Researcher: The surface our nanobody covers is a mostly helical patch, with adjoining loops, on an X8 domain-containing protein from flowering plants.

The target is: MAANLFAYIFLLLSVGTLRTLEADKTWCVAKPSSSQSELLENVNFACSQVDCRILEKGGACYLPDNLINHASIAMNIYYQCKGRNSWNCHFGNTGLITLTDPSK

The starting binder is: QVQLQESGGGLVQAGGSLRLSCAASERTVRYSPMGWYRQAPGKEREFVATINFLGYTKYADSVKGRFTISRDNAKNTVYLQMNSLKPEDTAVYYCAAVPYVGGDRLDYWGQGTQVTVSS

Folding the sequences together gives this model.
């Protein structure tokens, strides 16, 4: 009786905790201080690991047509695909985790 | 394995034009920088031009204003339009791609195509 009630309470608490954690979505963007060469390397690395079709000319994320935008989107696709772990936004200390969706 | 196939080289008189092409065989280089290097007899291989899949380009100072690099991402092909050719442009031109493979940055080279500019 008590062991079954404890297991039931534990399971309920675990489900509630998981729902709370899922509410905090984060994004990865390039730091404004990043150099052109760093941004290009980040694009090359990220897009070798994930599908960057959305960044091609005519793709949904091609505009605005500037390097920091393109690098930030590439870095963010990589970050989301790897599960939003903080180390997946490091990019040699050029990544910045944000709580605001950069696509808006 | 990445295979790069150059074409379009040949013999041309000074002041003439040539267009080089380089097709890549694998999608793994679709989003990697691609470009051209050249090597004249007795000289080290030197950078000519590069372009990434977003259209960002760089040129060697010796070719700025005369050469134009372009890229067709759907065909995994880069082009080098060479105008106002000079005898000093005579070299073997190599296509190159620089993808990441397993987290490492690797250089892939074509076999090269000869460009000869006669005076």
């Amino acid at each position: 009786m008590a062991a079954n009630l404890f297991a039931y309470i534990f399971l309920l608490l675990s489900v509630g905790t998981l729902r709370t954690l899922e509410a905090d979505k984060t994004w990865c963007v390039a730091k404004p201080s990043s150099s052109q060469s760093e941004l290009l390397e980040n694009v090359n690395f990220a897009c070798s690991q994930v599908d960057c079709r959305i960044l091609e000319k005519g793709g949904a994320c091609y505009l605005p047509d500037n390097l920091i935008n393109h690098a930030s989107i590439a870095m963010n696709i990589y970050y989301q695909c790897k599960g939003r772990n903080s180390w997946n936004c490091h990019f040699g200390n050029t990544g910045l985790i944000t709580l605001t969706d950069p696509s808006k | 394995q990445v295979q790069l196939q150059e074409s379009g080289g040949g013999l041309v008189q000074a002041g003439g034009s040539l267009r080089l092409s380089c097709a890549a065989s694998e999608r793994t280089v679709r989003y990697s920088p691609m470009g051209w290097y050249r090597q004249a007899p007795g000289k080290e291989r030197e950078f000519v031009a590069t372009i990434n899949f977003l259209g960002y380009t760089k040129y060697a100072d010796s070719v700025k204003g005369r050469f134009t690099i372009s890229r067709d991402n759907a065909k995994n092909t880069v082009y080098l339009q060479m105008n106002s050719l000079k005898p000093e442009d005579t070299a073997v031109y190599y296509c190159a791609a620089v993808p990441y493979v397993g987290g490492d940055r690797l250089d892939y080279w074509g076999q090269g195509t000869q460009v000869t500019v006669s005076s």

Modeller: The structures and binding outcomes here are all computed predictions, not measurements. Numbering runs sequentially along each chain, without an antibody scheme. Each candidate modifies, and is compared with, the incumbent, the best binder so far.

Researcher: Good or bad for binding: Y to M at position 31 and K to Y at position 58?

Modeller: Bad, by prediction. Y31 in CDR1 lies against target C47, C52 and E56, hydrogen-bonding to the last; K58 has no steady partner. The candidate has no reliable pose, perhaps for want of that ring.

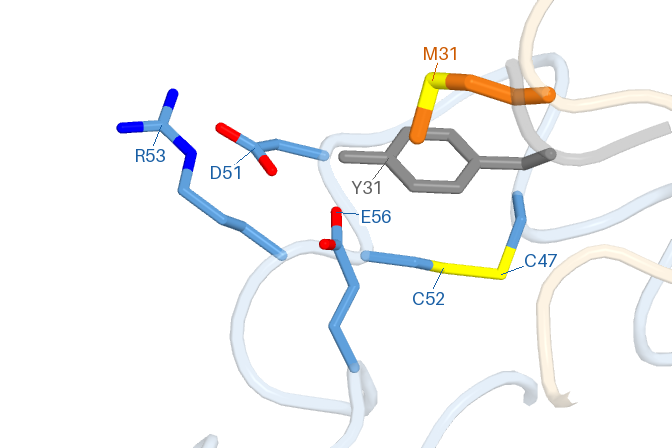
Y to M at position 31 on the earlier pose, old side chain gray and new orange, with target C47, C52 and E56 blue. The close-ups each come from a single predicted structure, whose polar contacts are dashed; the text follows the consensus of the predictions, so the two can differ.

Researcher: Is L to V at position 54, Y to N at 56 and K to Q at 58 an upgrade?

Modeller: No, a large predicted downgrade, with no dependable placement. In CDR2, L54 covers target L55 and H70, while Y56 meets target L40 and L67 and hydrogen-bonds to H70 and the L67 backbone. Smaller residues may leave those leucines exposed.

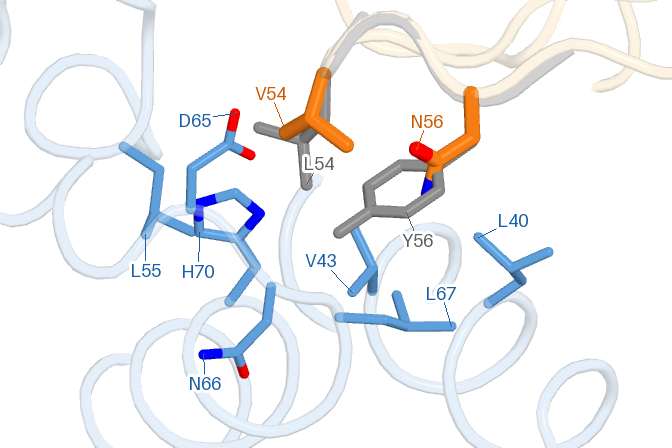
Changes to V54 and N56 on the earlier pose, with target L40, L55 and L67.

Researcher: Explain what Y to F at position 31 and P to R at 99 do to binding.

Modeller: They enhance predicted binding and carry forward. Lacking the hydroxyl, F31 gives up the hydrogen bond to target E56 but adds contact with D51 and R53. R99 grazes target S48, where proline had no partner, and binder N52 gains a hydrogen bond to target N44. Either change could be responsible.

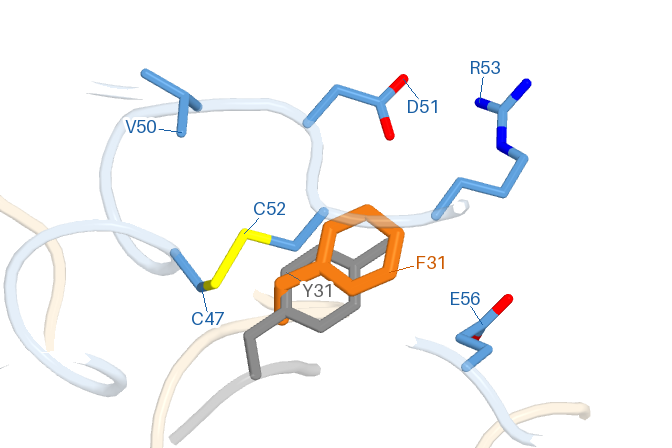
Y to F at position 31, with target C47, D51 and R53.

Researcher: Which way, if any, would F to Y at position 31, F to V at 53 and L to Y at 106 move binding?

Modeller: Downward, as modelled. Y31 only brushes target C47 and S48. V53 keeps target C47 but loses C52, L55 and E56, and position 106 stays unengaged. Thinner packing may be the cost.

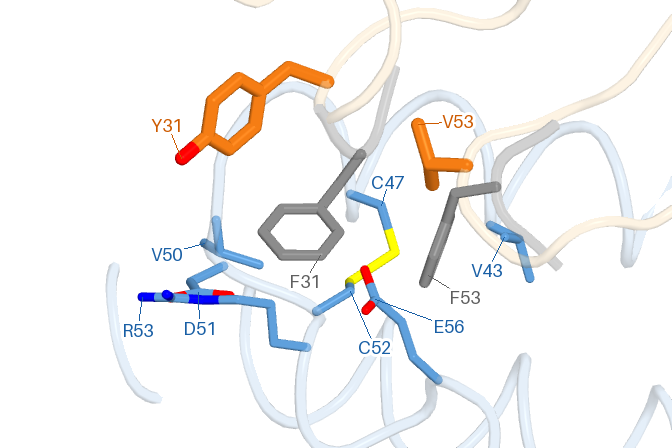
Changes to Y31 and V53, with target C47, C52 and E56.

Researcher: Good or bad: V to F at position 29 and F to Y at 31?

Modeller: Bad in the prediction. Position 29 finds no steady partner either way. Y31 hydrogen-bonds to target E56 but packs only against C47, possibly a poor trade for phenylalanine's broad contact.

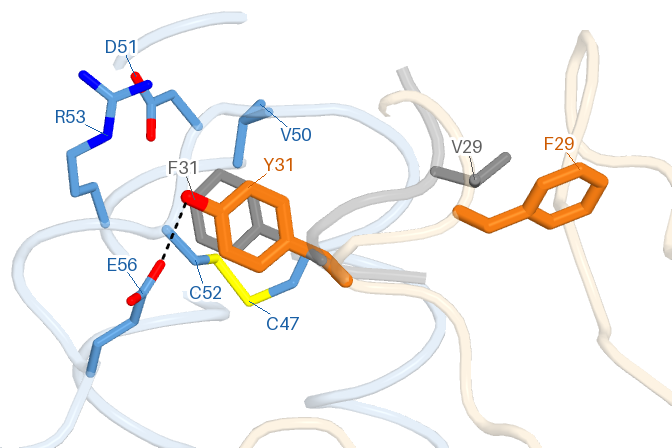
Changes to F29 and Y31, with target C47 and E56.

Researcher: Is Y to F at position 56, R to Y at 99 and Y to P at 100 an upgrade?

Modeller: No, a predicted downgrade. F56 retains target L40 and L67, and Y99 settles against target S48. P100 keeps target F45 but drops Q49, and binder L54 shifts from target L55 to V43. No single cause stands out.

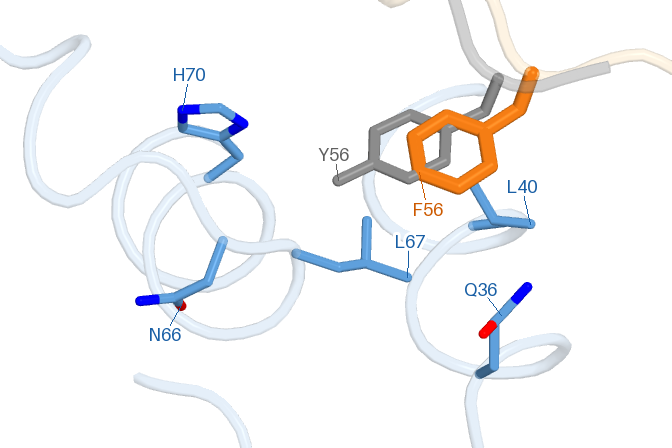
Y to F at position 56, with target L40 and L67.

Researcher: What do F to L at position 31 and Y to M at 56 do to binding?

Modeller: They severely impair predicted binding, leaving the pose uncertain. Both replacements are hydrophobic, so the flat rings may matter, one around target C47 and C52, the other against target L40 and L67.

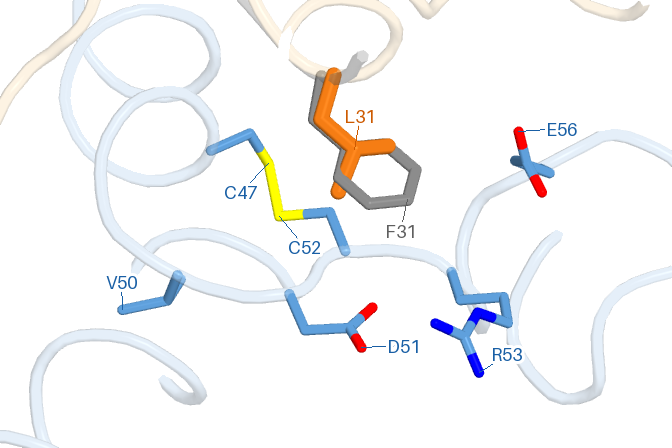
F to L at position 31 on the earlier pose, with target C47 and C52.

Researcher: Where would F to Y at position 31, N to S at 52 and R to L at 99 move binding?

Modeller: Sharply downward in the model, without a trustworthy pose. Serine may be too short to reproduce N52's hydrogen bond to target N44, though the other changes could contribute.

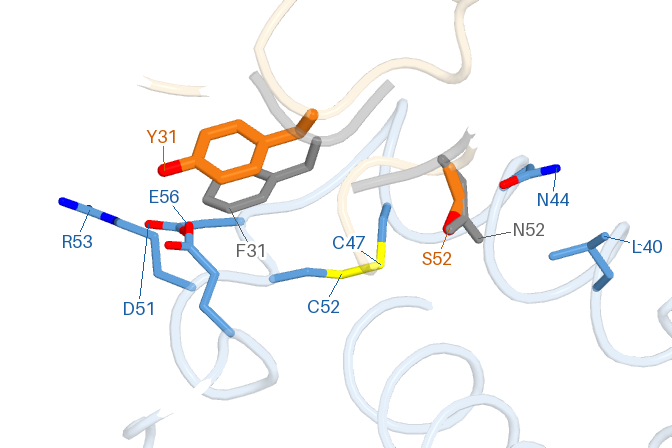
Changes to Y31 and S52, with target N44 and C47.

Researcher: Good or bad: F to Y at position 31 and D to G at 104?

Modeller: Bad, as computed. Y31 preserves the ring's contacts and adds a hydrogen bond to target E56, while position 104 remains unengaged. The contacts don't explain this loss.

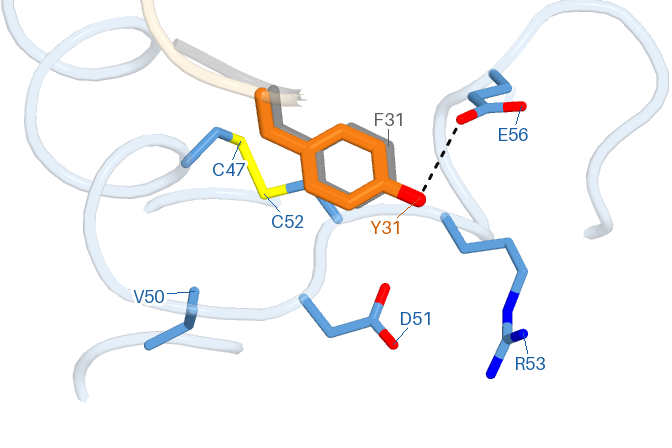
F to Y at position 31, with target D51 and E56.

Researcher: Is V to F at position 29, F to V at 53 and Y to T at 100 an upgrade?

Modeller: Yes, a predicted upgrade, and the new incumbent. F29 has no steady contact, V53 keeps only target C47, and T100 leaves target F45, skimming S48 and Q49. Binder F31 moves to target S48 and V50, and binder R30 rests against target R53. That rearrangement may outweigh the lost packing.

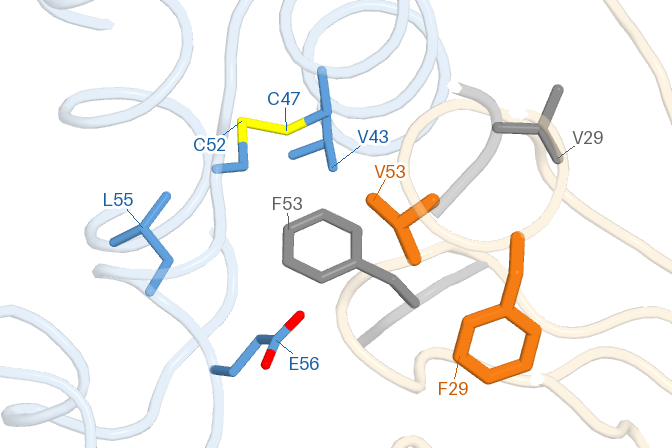
Changes to F29 and V53, with target C47 and L55.

Researcher: Explain the effect of F to M at position 31, V to R at 53 and Y to L at 56.

Modeller: They greatly impair modelled binding, and no clear pose emerges. Two contacting rings disappear, and a long, charged side chain replaces the valine against target C47, plausibly a poor match for nonpolar surface.

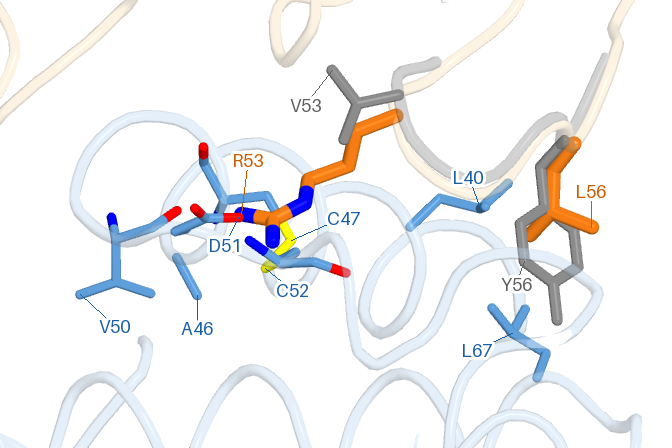
Changes to R53 and L56 on the earlier pose, with target C47 and L67.

Researcher: Which way would R to M at position 30, L to Y at 54 and Y to L at 56 move binding?

Modeller: Far downward, by prediction, with placement unresolved. Methionine removes a like charge near target R53, but tyrosine may crowd target V43 and L55, and leucine cannot supply Y56's hydrogen bonds.

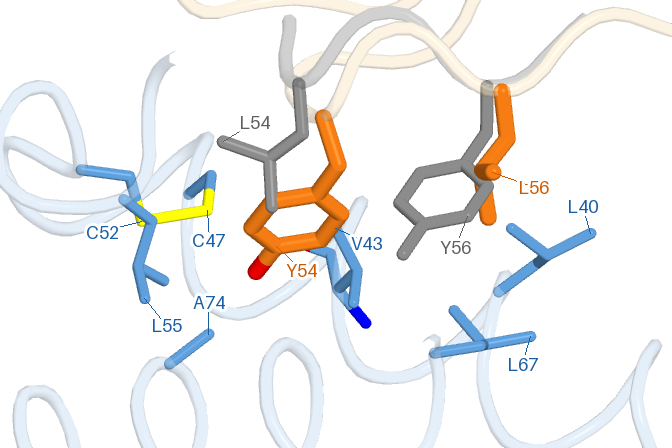
Changes to Y54 and L56 on the earlier pose, with target V43, L55 and L67.

Researcher: Good or bad: N to Q at position 52 and Y to L at 56?

Modeller: Very bad, the model predicts, with no settled pose. The longer amide may misalign with target N44, while the hydroxyl serving target H70 and the L67 backbone is gone.

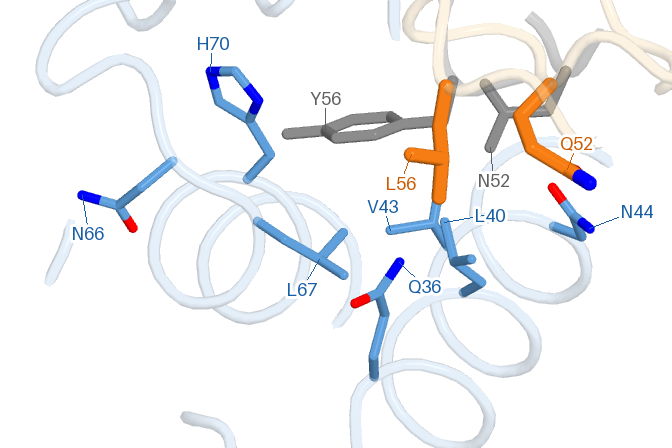
Changes to Q52 and L56 on the earlier pose, with target N44 and H70.

Researcher: Is N to L at position 52, L to N at 54 and Y to H at 56 an upgrade?

Modeller: No, a steep predicted downgrade, lacking a reliable pose. The polarity looks reversed: leucine where target N44 offers a hydrogen bond, and more polar residues where target V43, L55 and L67 offer hydrophobic surface.

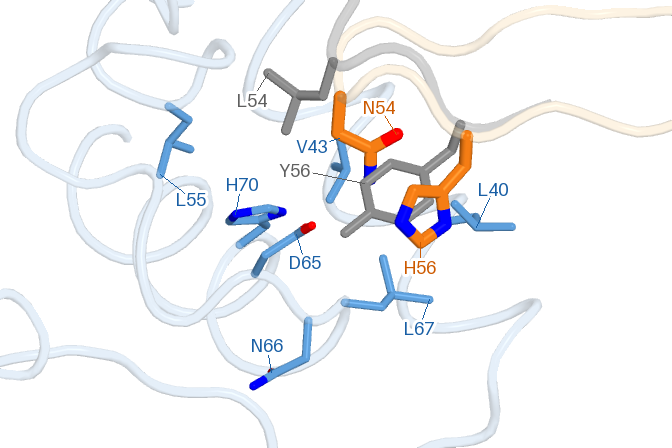
Changes to N54 and H56 on the earlier pose, with target V43, L55 and L67.

Researcher: What do F to L at position 31, L to Y at 54 and Y to Q at 56 do?

Modeller: They strongly impair expected binding, and the pose is undetermined. The rings covering target S48, V50, L40 and L67 are lost, and tyrosine may be too bulky beside target L55.

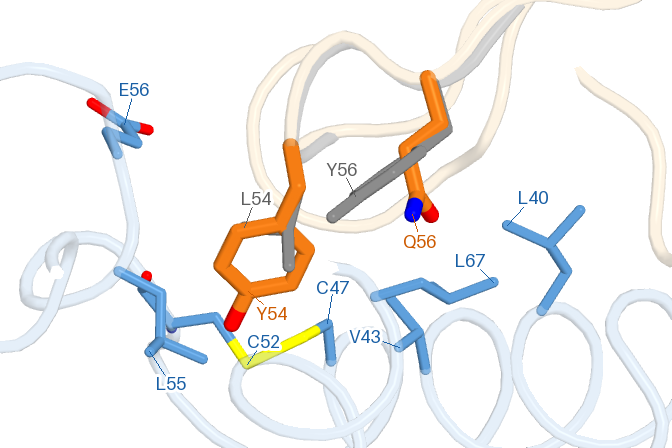
Changes to Y54 and Q56 on the earlier pose, with target L40, L55 and L67.

Researcher: In what direction would F to Y at position 31, K to S at 58 and T to Y at 100 move binding?

Modeller: Upward in the prediction, making this the incumbent. Y31 keeps target S48 and V50, and position 58 stays unengaged. Y100 lies against target F45 and S48, where threonine only skimmed the surface. Aromatic packing may help, though its effect isn't isolated.

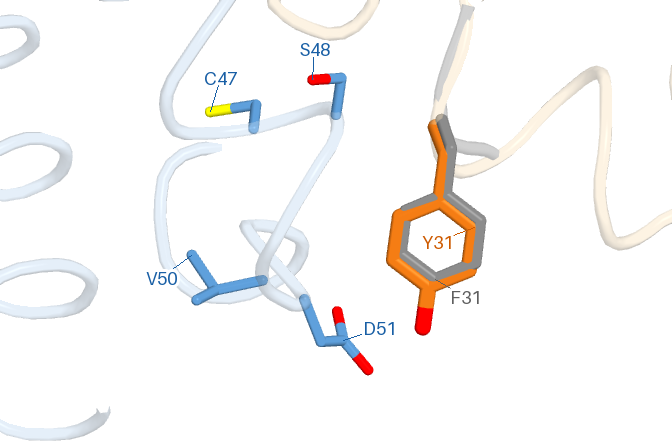
F to Y at position 31, with target S48 and V50.

Researcher: Good or bad: Y to A at position 31, P to E at 33 and Y to R at 56?

Modeller: Very bad, as modelled, with no credible placement. Alanine removes the ring from target S48 and V50, while charges replace residues packed against target N44, L40 and L67, where burying them is probably costly.

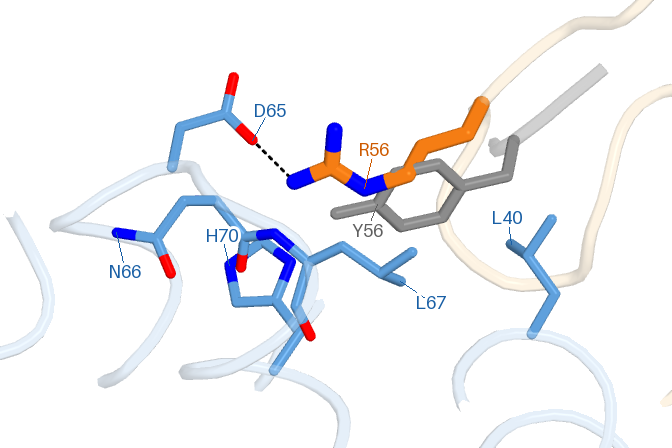
Y to R at position 56, with target L40 and L67.

Researcher: Is N to E at position 52, V to F at 53 and S to K at 58 an upgrade?

Modeller: No, a major predicted downgrade. E52 still hydrogen-bonds to target N44 and now touches L40, F53 adds target V43 and E56, and K58 remains free. Binder Y31 shifts to target C47, D51 and C52. Despite these contacts, a charge beside leucine or the displaced ring may hurt.

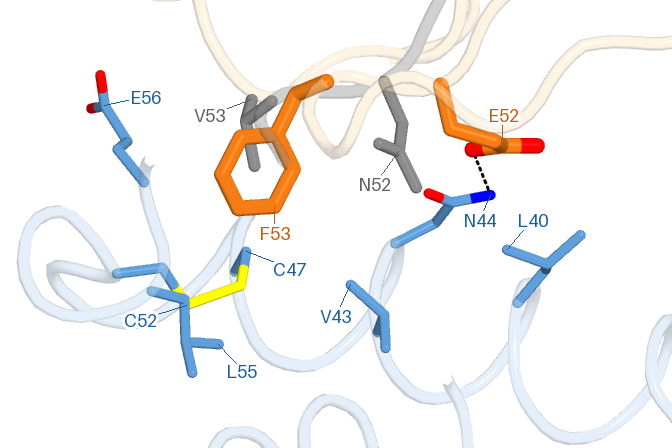
Changes to E52 and F53, with target L40, N44 and C47.

Researcher: Explain what R to P at position 30, P to E at 33 and N to W at 52 do.

Modeller: They badly impair predicted binding, leaving no firm pose. The arginine against target R53 goes, and both binder residues meeting target N44 change. Tryptophan may be too large there.

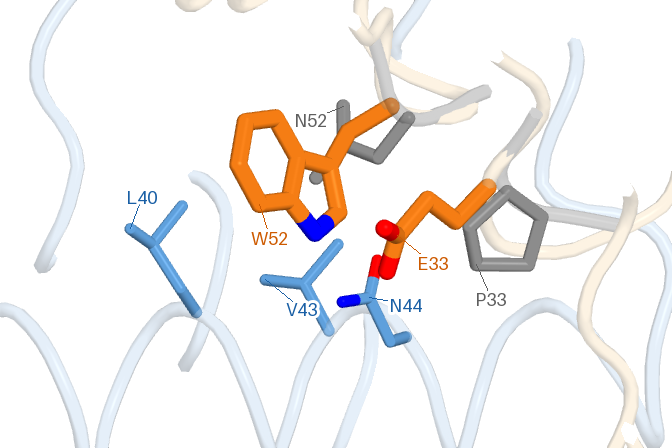
Changes to E33 and W52, with target L40, V43 and N44.

Researcher: Which design is best overall?

Modeller: The incumbent, carrying F29, V53, S58 and R99. It is predicted to bind far better than the start, with moderate confidence in its interface.

Its sequence is: QVQLQESGGGLVQAGGSLRLSCAASERTFRYSPMGWYRQAPGKEREFVATINVLGYTSYADSVKGRFTISRDNAKNTVYLQMNSLKPEDTAVYYCAAVRYVGGDRLDYWGQGTQVTVSS

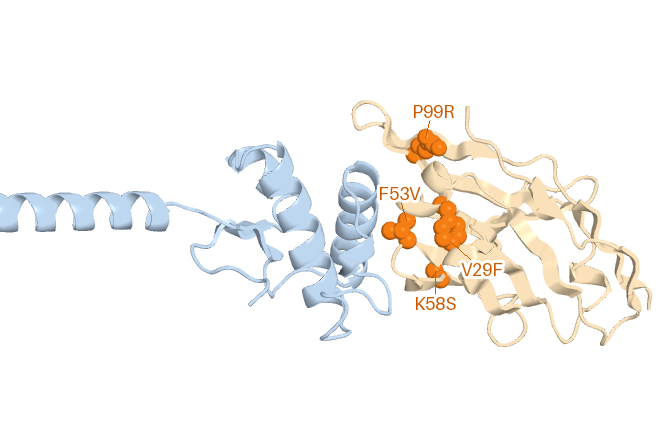
The final complex, target pale blue and binder pale orange, with side chains that differ from the start as orange spheres.

Researcher: What does this target want from a binder?

Modeller: The predictions favor a CDR2 with tyrosine at 56, its ring against target L40 and L67 and its hydroxyl reaching target H70 and the L67 backbone. Beside it they favor leucine at 54 for target V43 and L55, compact valine at 53 for target C47, and the short, neutral amide of N52 for target N44, which binder P33 also covers.

On the flanks, they favor an aromatic at 31 over target S48 and V50, and tyrosine at 100 against target F45. Context matters: V53 and Y31 each appear in both gains and losses.

They argue against replacing Y56 or N52, removing the ring at 31, or putting charges against the hydrophobic patch. Every candidate combines changes, so each of these preferences remains an inference.